# Mutating a minibinder against a bacterial polyketide cyclase family protein

The starting design is a 69-residue minibinder that lays its third strand alongside a strand of the target, a bacterial protein of the polyketide cyclase/dehydrase and lipid transport family.

Target sequence: MPRMPRPGAVRDRHGLTLPRGERVLAWARAADGSVVAGSRDALHAAEPDGGTLRIAWEQVEAADWDQDTGVLRVSEVGAWGSARPEHAWTFEDTGRLLELVRERVTASVLFQRHVPVAGRRGLRVIARRAPSGAAPVQWVYEYDEGLDPDDPTVRASAAAALAQAREQLGEL

Starting binder: MPFELELEISLVGNILTFVFRFGNGRVVEIIFEVDVDDDDDDDDDDALRREVRELLRDALSYVFSRFLR

Predicted complex (target, then binder):
Amino acid sequence: MPRMPRPGAVRDRHGLTLPRGERVLAWARAADGSVVAGSRDALHAAEPDGGTLRIAWEQVEAADWDQDTGVLRVSEVGAWGSARPEHAWTFEDTGRLLELVRERVTASVLFQRHVPVAGRRGLRVIARRAPSGAAPVQWVYEYDEGLDPDDPTVRASAAAALAQAREQLGEL
Amino acid sequence: MPFELELEISLVGNILTFVFRFGNGRVVEIIFEVDVDDDDDDDDDDALRREVRELLRDALSYVFSRFLR
Repeated sequence: MPRMPRPGAVRDRHGLTLPRGERVLAWARAADGSVVAGSRDALHAAEPDGGTLRIAWEQVEAADWDQDTGVLRVSEVGAWGSARPEHAWTFEDTGRLLELVRERVTASVLFQRHVPVAGRRGLRVIARRAPSGAAPVQWVYEYDEGLDPDDPTVRASAAAALAQAREQLGEL
Repeated sequence: MPFELELEISLVGNILTFVFRFGNGRVVEIIFEVDVDDDDDDDDDDALRREVRELLRDALSYVFSRFLR
């Protein structure tokens, strides 16, 4: 391959089956032969063995690009009490995929912090925007198992965390 | 498989809150600021109801993706 392929082009023959109304906005082929693509609503992957993956952008907790190794790592917001799913792909050329991932992940989650309340248990405070466009900032409290948001101590900790998060985002 | 979910919705001022309580004891609160009209028999009442439905759909999608993986 003497010239760079054009991985940003929309191509449905990559083995991706997208929900109706979704289009590939950017894509790249990983070293293992997988195709990784982004649509307006989600990150998609098709593995050479037929495995498929779809992660809604609002469910991406973190995305990390290591330019020295060419590895993109994506973690999902996992189920409570479970390990977060992590995915990794090696690319020589990301085309526009990396820019799209950065744009969508940054636009989806504005702030995230876990606040301990009772020993190891606490709540995660998340500020995010829904993928439906100009929706207002959505504040999410995810309580660890066994915590009662009606408990005055838990409620006070949640309120303090939200106030602190709003100051960090610069809301006046 | 049966799925138990209690949903509480409240609107205080312009703060819309959804509280999802699952049968396994997990709780998720989702909070929005919305544009609230003064009169619920207005054409803008339909706009508010539509906004709330869209926010609820998004909130349910988020919650289910975390719970029903």

Binder Val27, Glu29 and Ile31 form backbone hydrogen bonds with target Tyr143, Tyr141 and Trp139, while the binder's helix rests against the target's sheet. All structures and binding outcomes here are computed, not measured. Each design is compared with the template, the best design so far.

## Phe64 to Tyr

Q: Binder Phe64, in the helix, has no steady target contact. With Tyr there, is binding tightened or loosened?

A: Tightened, by prediction, and this becomes the template. Tyr64 makes no steady contact either, so the contacts do not explain the gain.

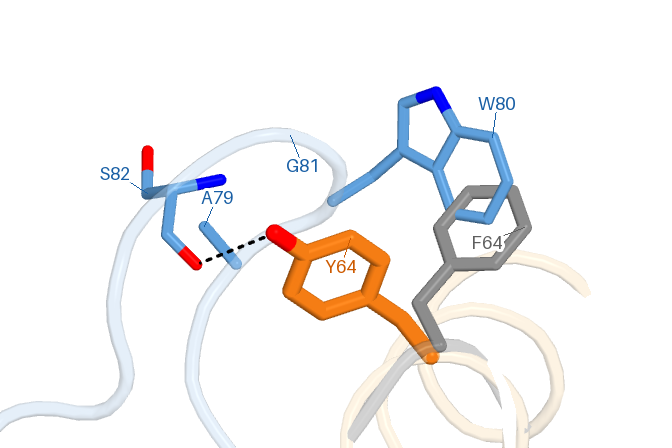
Phe64 to Tyr near target Trp80 and Gly81, with the old side chain gray, the new one orange and target residues blue. Dashes in these pictures mark polar contacts in a single prediction; the discussion ignores those that don't recur across predictions.

## Leu5 to Val

Q: Binder Leu5, in the first strand, makes no lasting target contact. Is Val there beneficial, detrimental or neutral?

A: Neutral, as modelled, so the template stays. Val5 also stays clear of the target, which probably explains why.

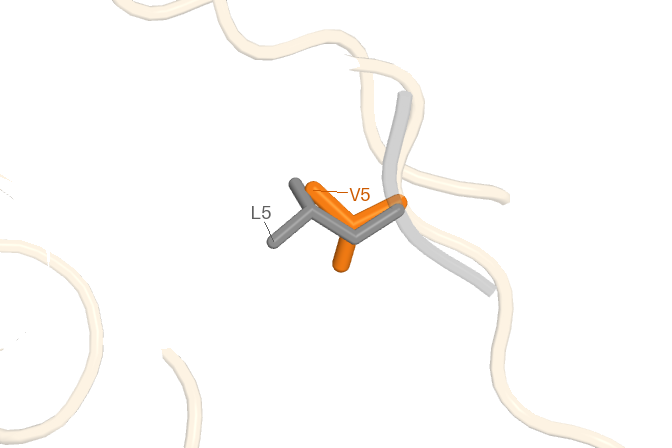
Leu5 to Val, with no target residue close enough to draw.

## Tyr62 to His

Q: In the binder's helix, Tyr62 lies against target Arg128 and Val140 and hydrogen-bonds to Glu142. Could His weaken the interaction?

A: Yes, it likely does, and Tyr stays. His62 keeps the Val140 contact and the hydrogen bond but loses Arg128. The smaller ring probably covers this patch less well.

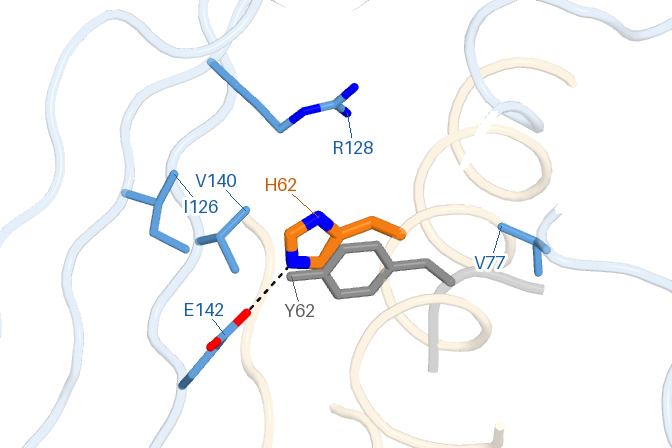
Tyr62 to His beside target Arg128, Val140 and Glu142.

## Val28 to Tyr, Leu60 to Tyr, Phe67 to Arg

Q: Binder strand residue Val28 and helix residue Phe67 touch target Glu142, and helix residue Leu60 touches target Trp80. If I introduce Tyr28, Tyr60 and Arg67, does binding go down?

A: Yes, predicted binding drops, and none is kept. Tyr28 hydrogen-bonds to Glu142, but Tyr60 and Arg67 lose hold of the target. The binder shifts, and its Tyr62 loses the bond to Glu142. Poorer helix packing may be responsible, though no single mutation can be blamed.

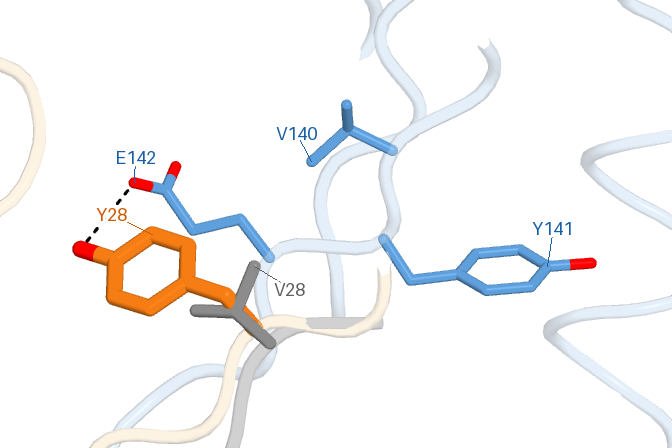
Val28 to Tyr beside target Val140, Tyr141 and Glu142.

## Phe32 to His

Q: Binder Phe32, in the third strand, rests on target Gln138. Suppose His were introduced. What would happen to binding?

A: Probably little change, so Phe stays. His32 keeps the contact and adds a hydrogen bond to Gln138, which may merely replace bonds to water.

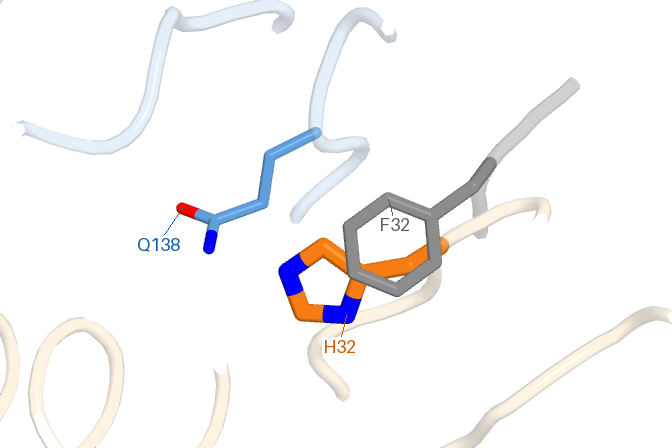
Phe32 to His beside target Gln138.

## Phe32 to Tyr, Asp58 to Arg, Ser61 to Met

Q: Binder Phe32 touches target Gln138. In the binder's helix, Asp58 forms a salt bridge with target Arg128, touches Pro131 and hydrogen-bonds to Gln138, while Ser61 grazes target Val77 and Gly78. Would a Tyr32, Arg58, Met61 variant bind better or worse?

A: Better, by prediction, and all three enter the template. Tyr32 packs against target Pro136 and Gln138, hydrogen-bonding to the latter, and Met61 settles onto Val77 and Trp80. Arg58 gives up the salt bridge and only brushes the target. Added nonpolar packing may outweigh that loss, but the credit cannot be divided.

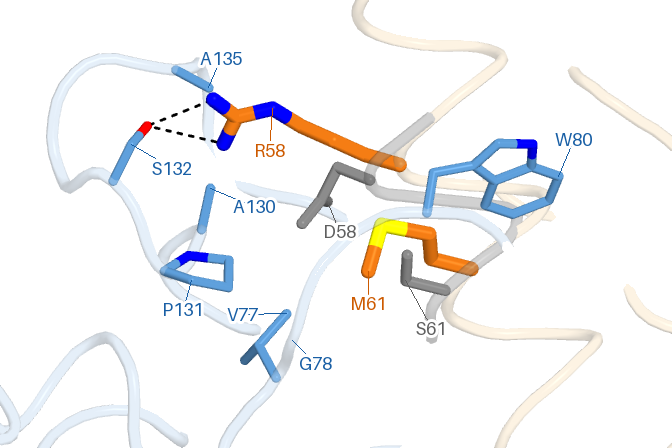
Asp58 to Arg and Ser61 to Met near target Val77, Trp80 and Ala130.

## Glu51 to Arg

Q: Glu51, in the binder's helix, just reaches target Pro136. Does Arg tighten or loosen binding?

A: Seemingly neither in the model, so Glu stays. Arg51 is equally peripheral, and proline offers neither charge a partner.

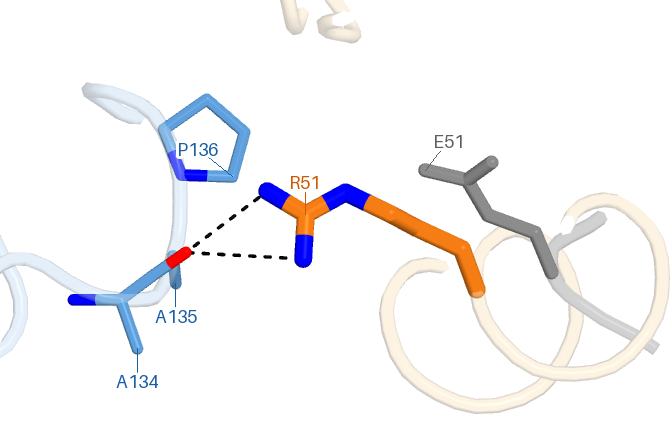
Glu51 to Arg near target Ala135 and Pro136.

## Arg57 to Met

Q: Binder helix residue Arg57 leans on target Trp80. Which label fits Met there: beneficial, detrimental or neutral?

A: Neutral is the prediction, and Arg stays. Met57 also leans on Trp80, suggesting that either long side chain serves.

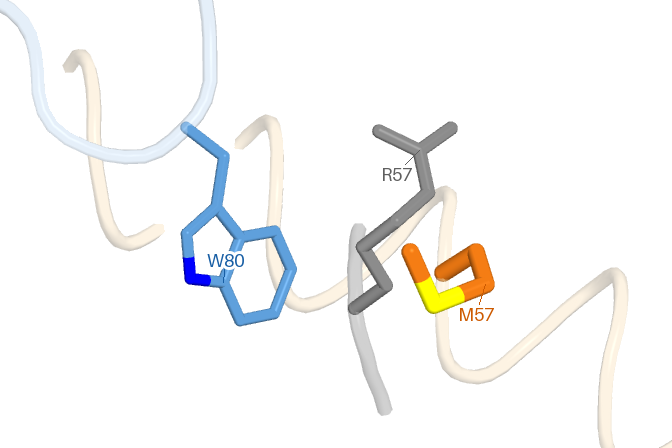
Arg57 to Met beside target Trp80.

## Ile15 to Lys, Glu29 to Phe, Arg69 to Asp

Q: Binder Ile15, in the second strand, has no steady target contact. Binder Glu29 pairs with target Tyr141, touches it and Tyr143, and hydrogen-bonds to Tyr143. The binder's terminal Arg69 touches target Arg84 despite their like charges. Could Lys15, Phe29 and Asp69 weaken the interaction?

A: Yes, predicted binding is far weaker, and all are dropped. The model can no longer place the binder reliably. Phe29 may disrupt the paired strands, or Lys15 may unsettle the fold, but the causes cannot be separated.

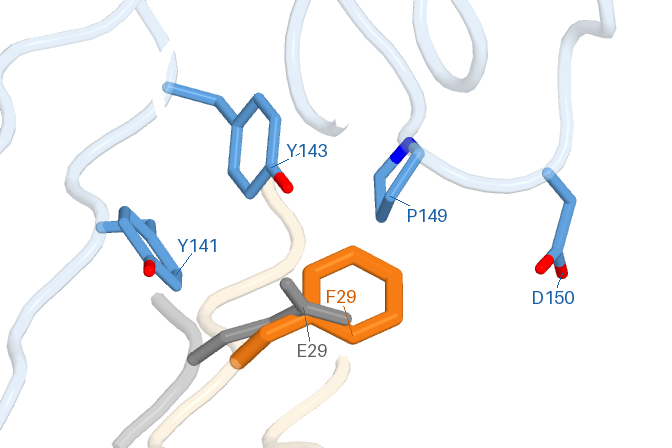
Glu29 to Phe, overlaid on the template's pose, near target Tyr141 and Tyr143.

## Arg69 to Ala

Q: Binder Arg69 sits against the like-charged target Arg84. If I introduce Ala, does binding go down?

A: No, predicted binding holds steady, and Arg stays. Ala69 makes no lasting contact, so lost packing and relieved repulsion may cancel.

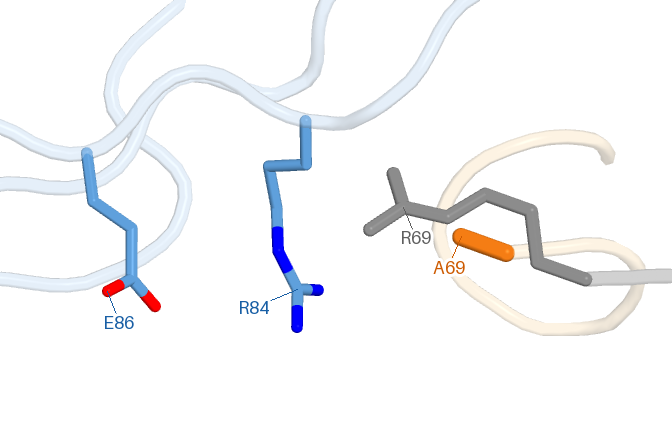
Arg69 to Ala near target Arg84 and Glu86.

## Tyr62 to Asp

Q: Binder Tyr62 spans target Arg128, Val140 and Glu142. What would happen to binding with Asp there?

A: It would probably weaken, so Tyr stays. Asp62 forms a salt bridge with Arg128 but loses Val140 and Glu142. As with His, a smaller side chain seems unable to serve the whole patch.

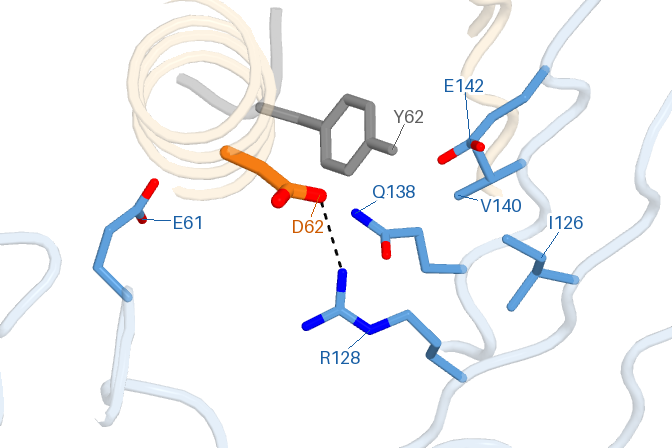
Tyr62 to Asp among target Arg128, Val140 and Glu142.

## Ile31 to Phe

Q: Binder Ile31 pairs through its backbone with target Trp139 and packs against Tyr141. Would the Phe variant bind better or worse?

A: Better, as computed, and it becomes the template. Phe31 keeps both interactions and also packs against target Trp139 and Leu162. Its broad ring probably fills this hydrophobic patch more fully.

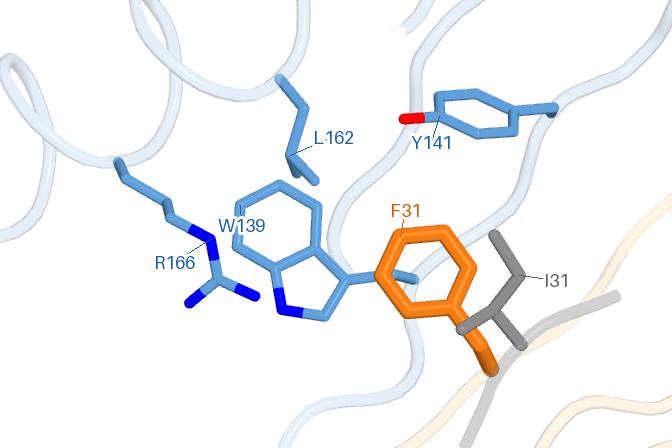
Ile31 to Phe among target Trp139, Tyr141 and Leu162.

## Phe31 to Leu

Q: Binder Phe31 contacts target Trp139, Tyr141 and Leu162. With Leu, is binding tightened or loosened?

A: Loosened, by the look of the model, so Phe stays. Like Ile, Leu31 keeps the backbone pairing but packs only against Tyr141. Hydrophobicity without the ring's reach appears insufficient.

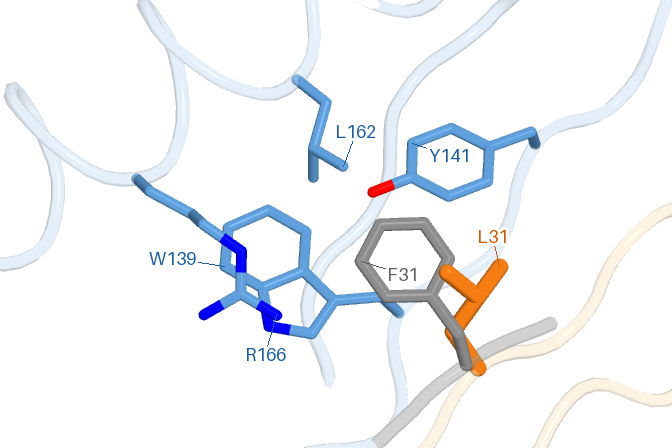
Phe31 to Leu among target Trp139, Tyr141 and Leu162.

## Tyr64 to Ser

Q: In the current template, binder Tyr64 rests on target Trp80. Is Ser beneficial, detrimental or neutral?

A: Neutral, by prediction, and Tyr stays. Ser64 still touches Trp80 and hydrogen-bonds to its backbone, perhaps compensating for the lost ring.

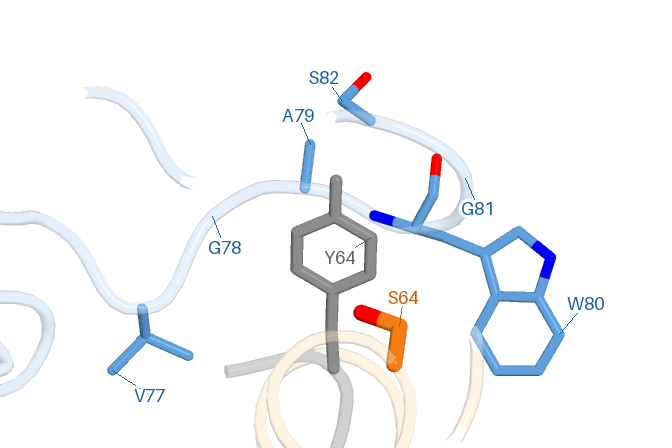
Tyr64 to Ser beside the target loop around Trp80.

## Phe31 to Ile, Glu33 to Asp, Arg58 to Asp

Q: Binder Phe31 contacts target Trp139, Tyr141 and Leu162. Binder Glu33 and Arg58 now form salt bridges with target Arg166 and Glu58, respectively. Could Ile31, Asp33 and Asp58 weaken the interaction?

A: Yes, they likely do, and none is kept. Ile31 packs only against Tyr141, and both salt bridges disappear, Asp33 probably being too short. Ile already fared worse than Phe at 31, but the other mutations' shares are unknown.

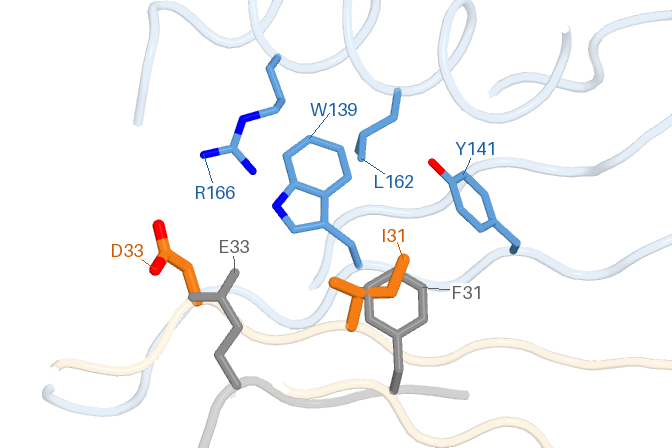
Phe31 to Ile and Glu33 to Asp near target Trp139, Tyr141, Leu162 and Arg166.

## The final design and what the target wants

The best design carries Phe31, Tyr32, Arg58, Met61 and Tyr64. It is predicted to bind far better than the start, with a confidently modelled interface.

Final binder: MPFELELEISLVGNILTFVFRFGNGRVVEIFYEVDVDDDDDDDDDDALRREVRELLRRALMYVYSRFLR

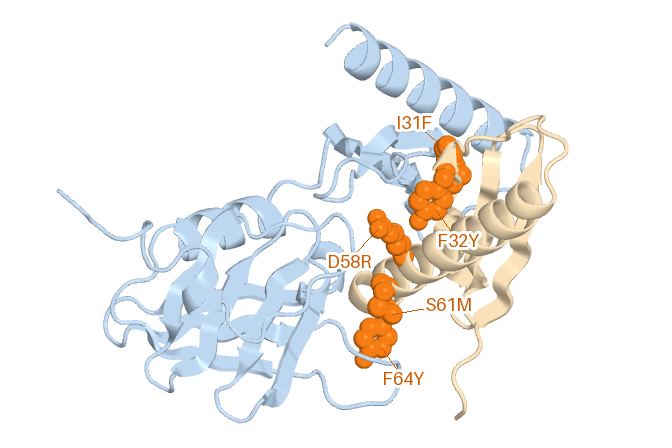
The final complex, with the target pale blue, the binder pale orange and mutated side chains as orange spheres.

The predictions favor a binder strand paired with target Trp139 to Tyr143 through positions 27, 29 and 31. Position 31 does best with an aromatic ring reaching target Trp139 and Leu162. In the helix, position 62 favors Tyr, which combines packing with a hydrogen bond to target Glu142. Position 64 does better with Tyr than Phe and tolerates Ser, so a hydroxyl may help there. Tyr32, Arg58 and Met61 are supported only as a group.

Binder Glu29, Glu33, Leu60 and Phe67 seem worth retaining, although they were changed only in combinations. The substitutions tried alone at 5, 51, 57 and 69 make little predicted difference. The models argue against shrinking the rings at 31 and 62, even in exchange for a salt bridge at 62.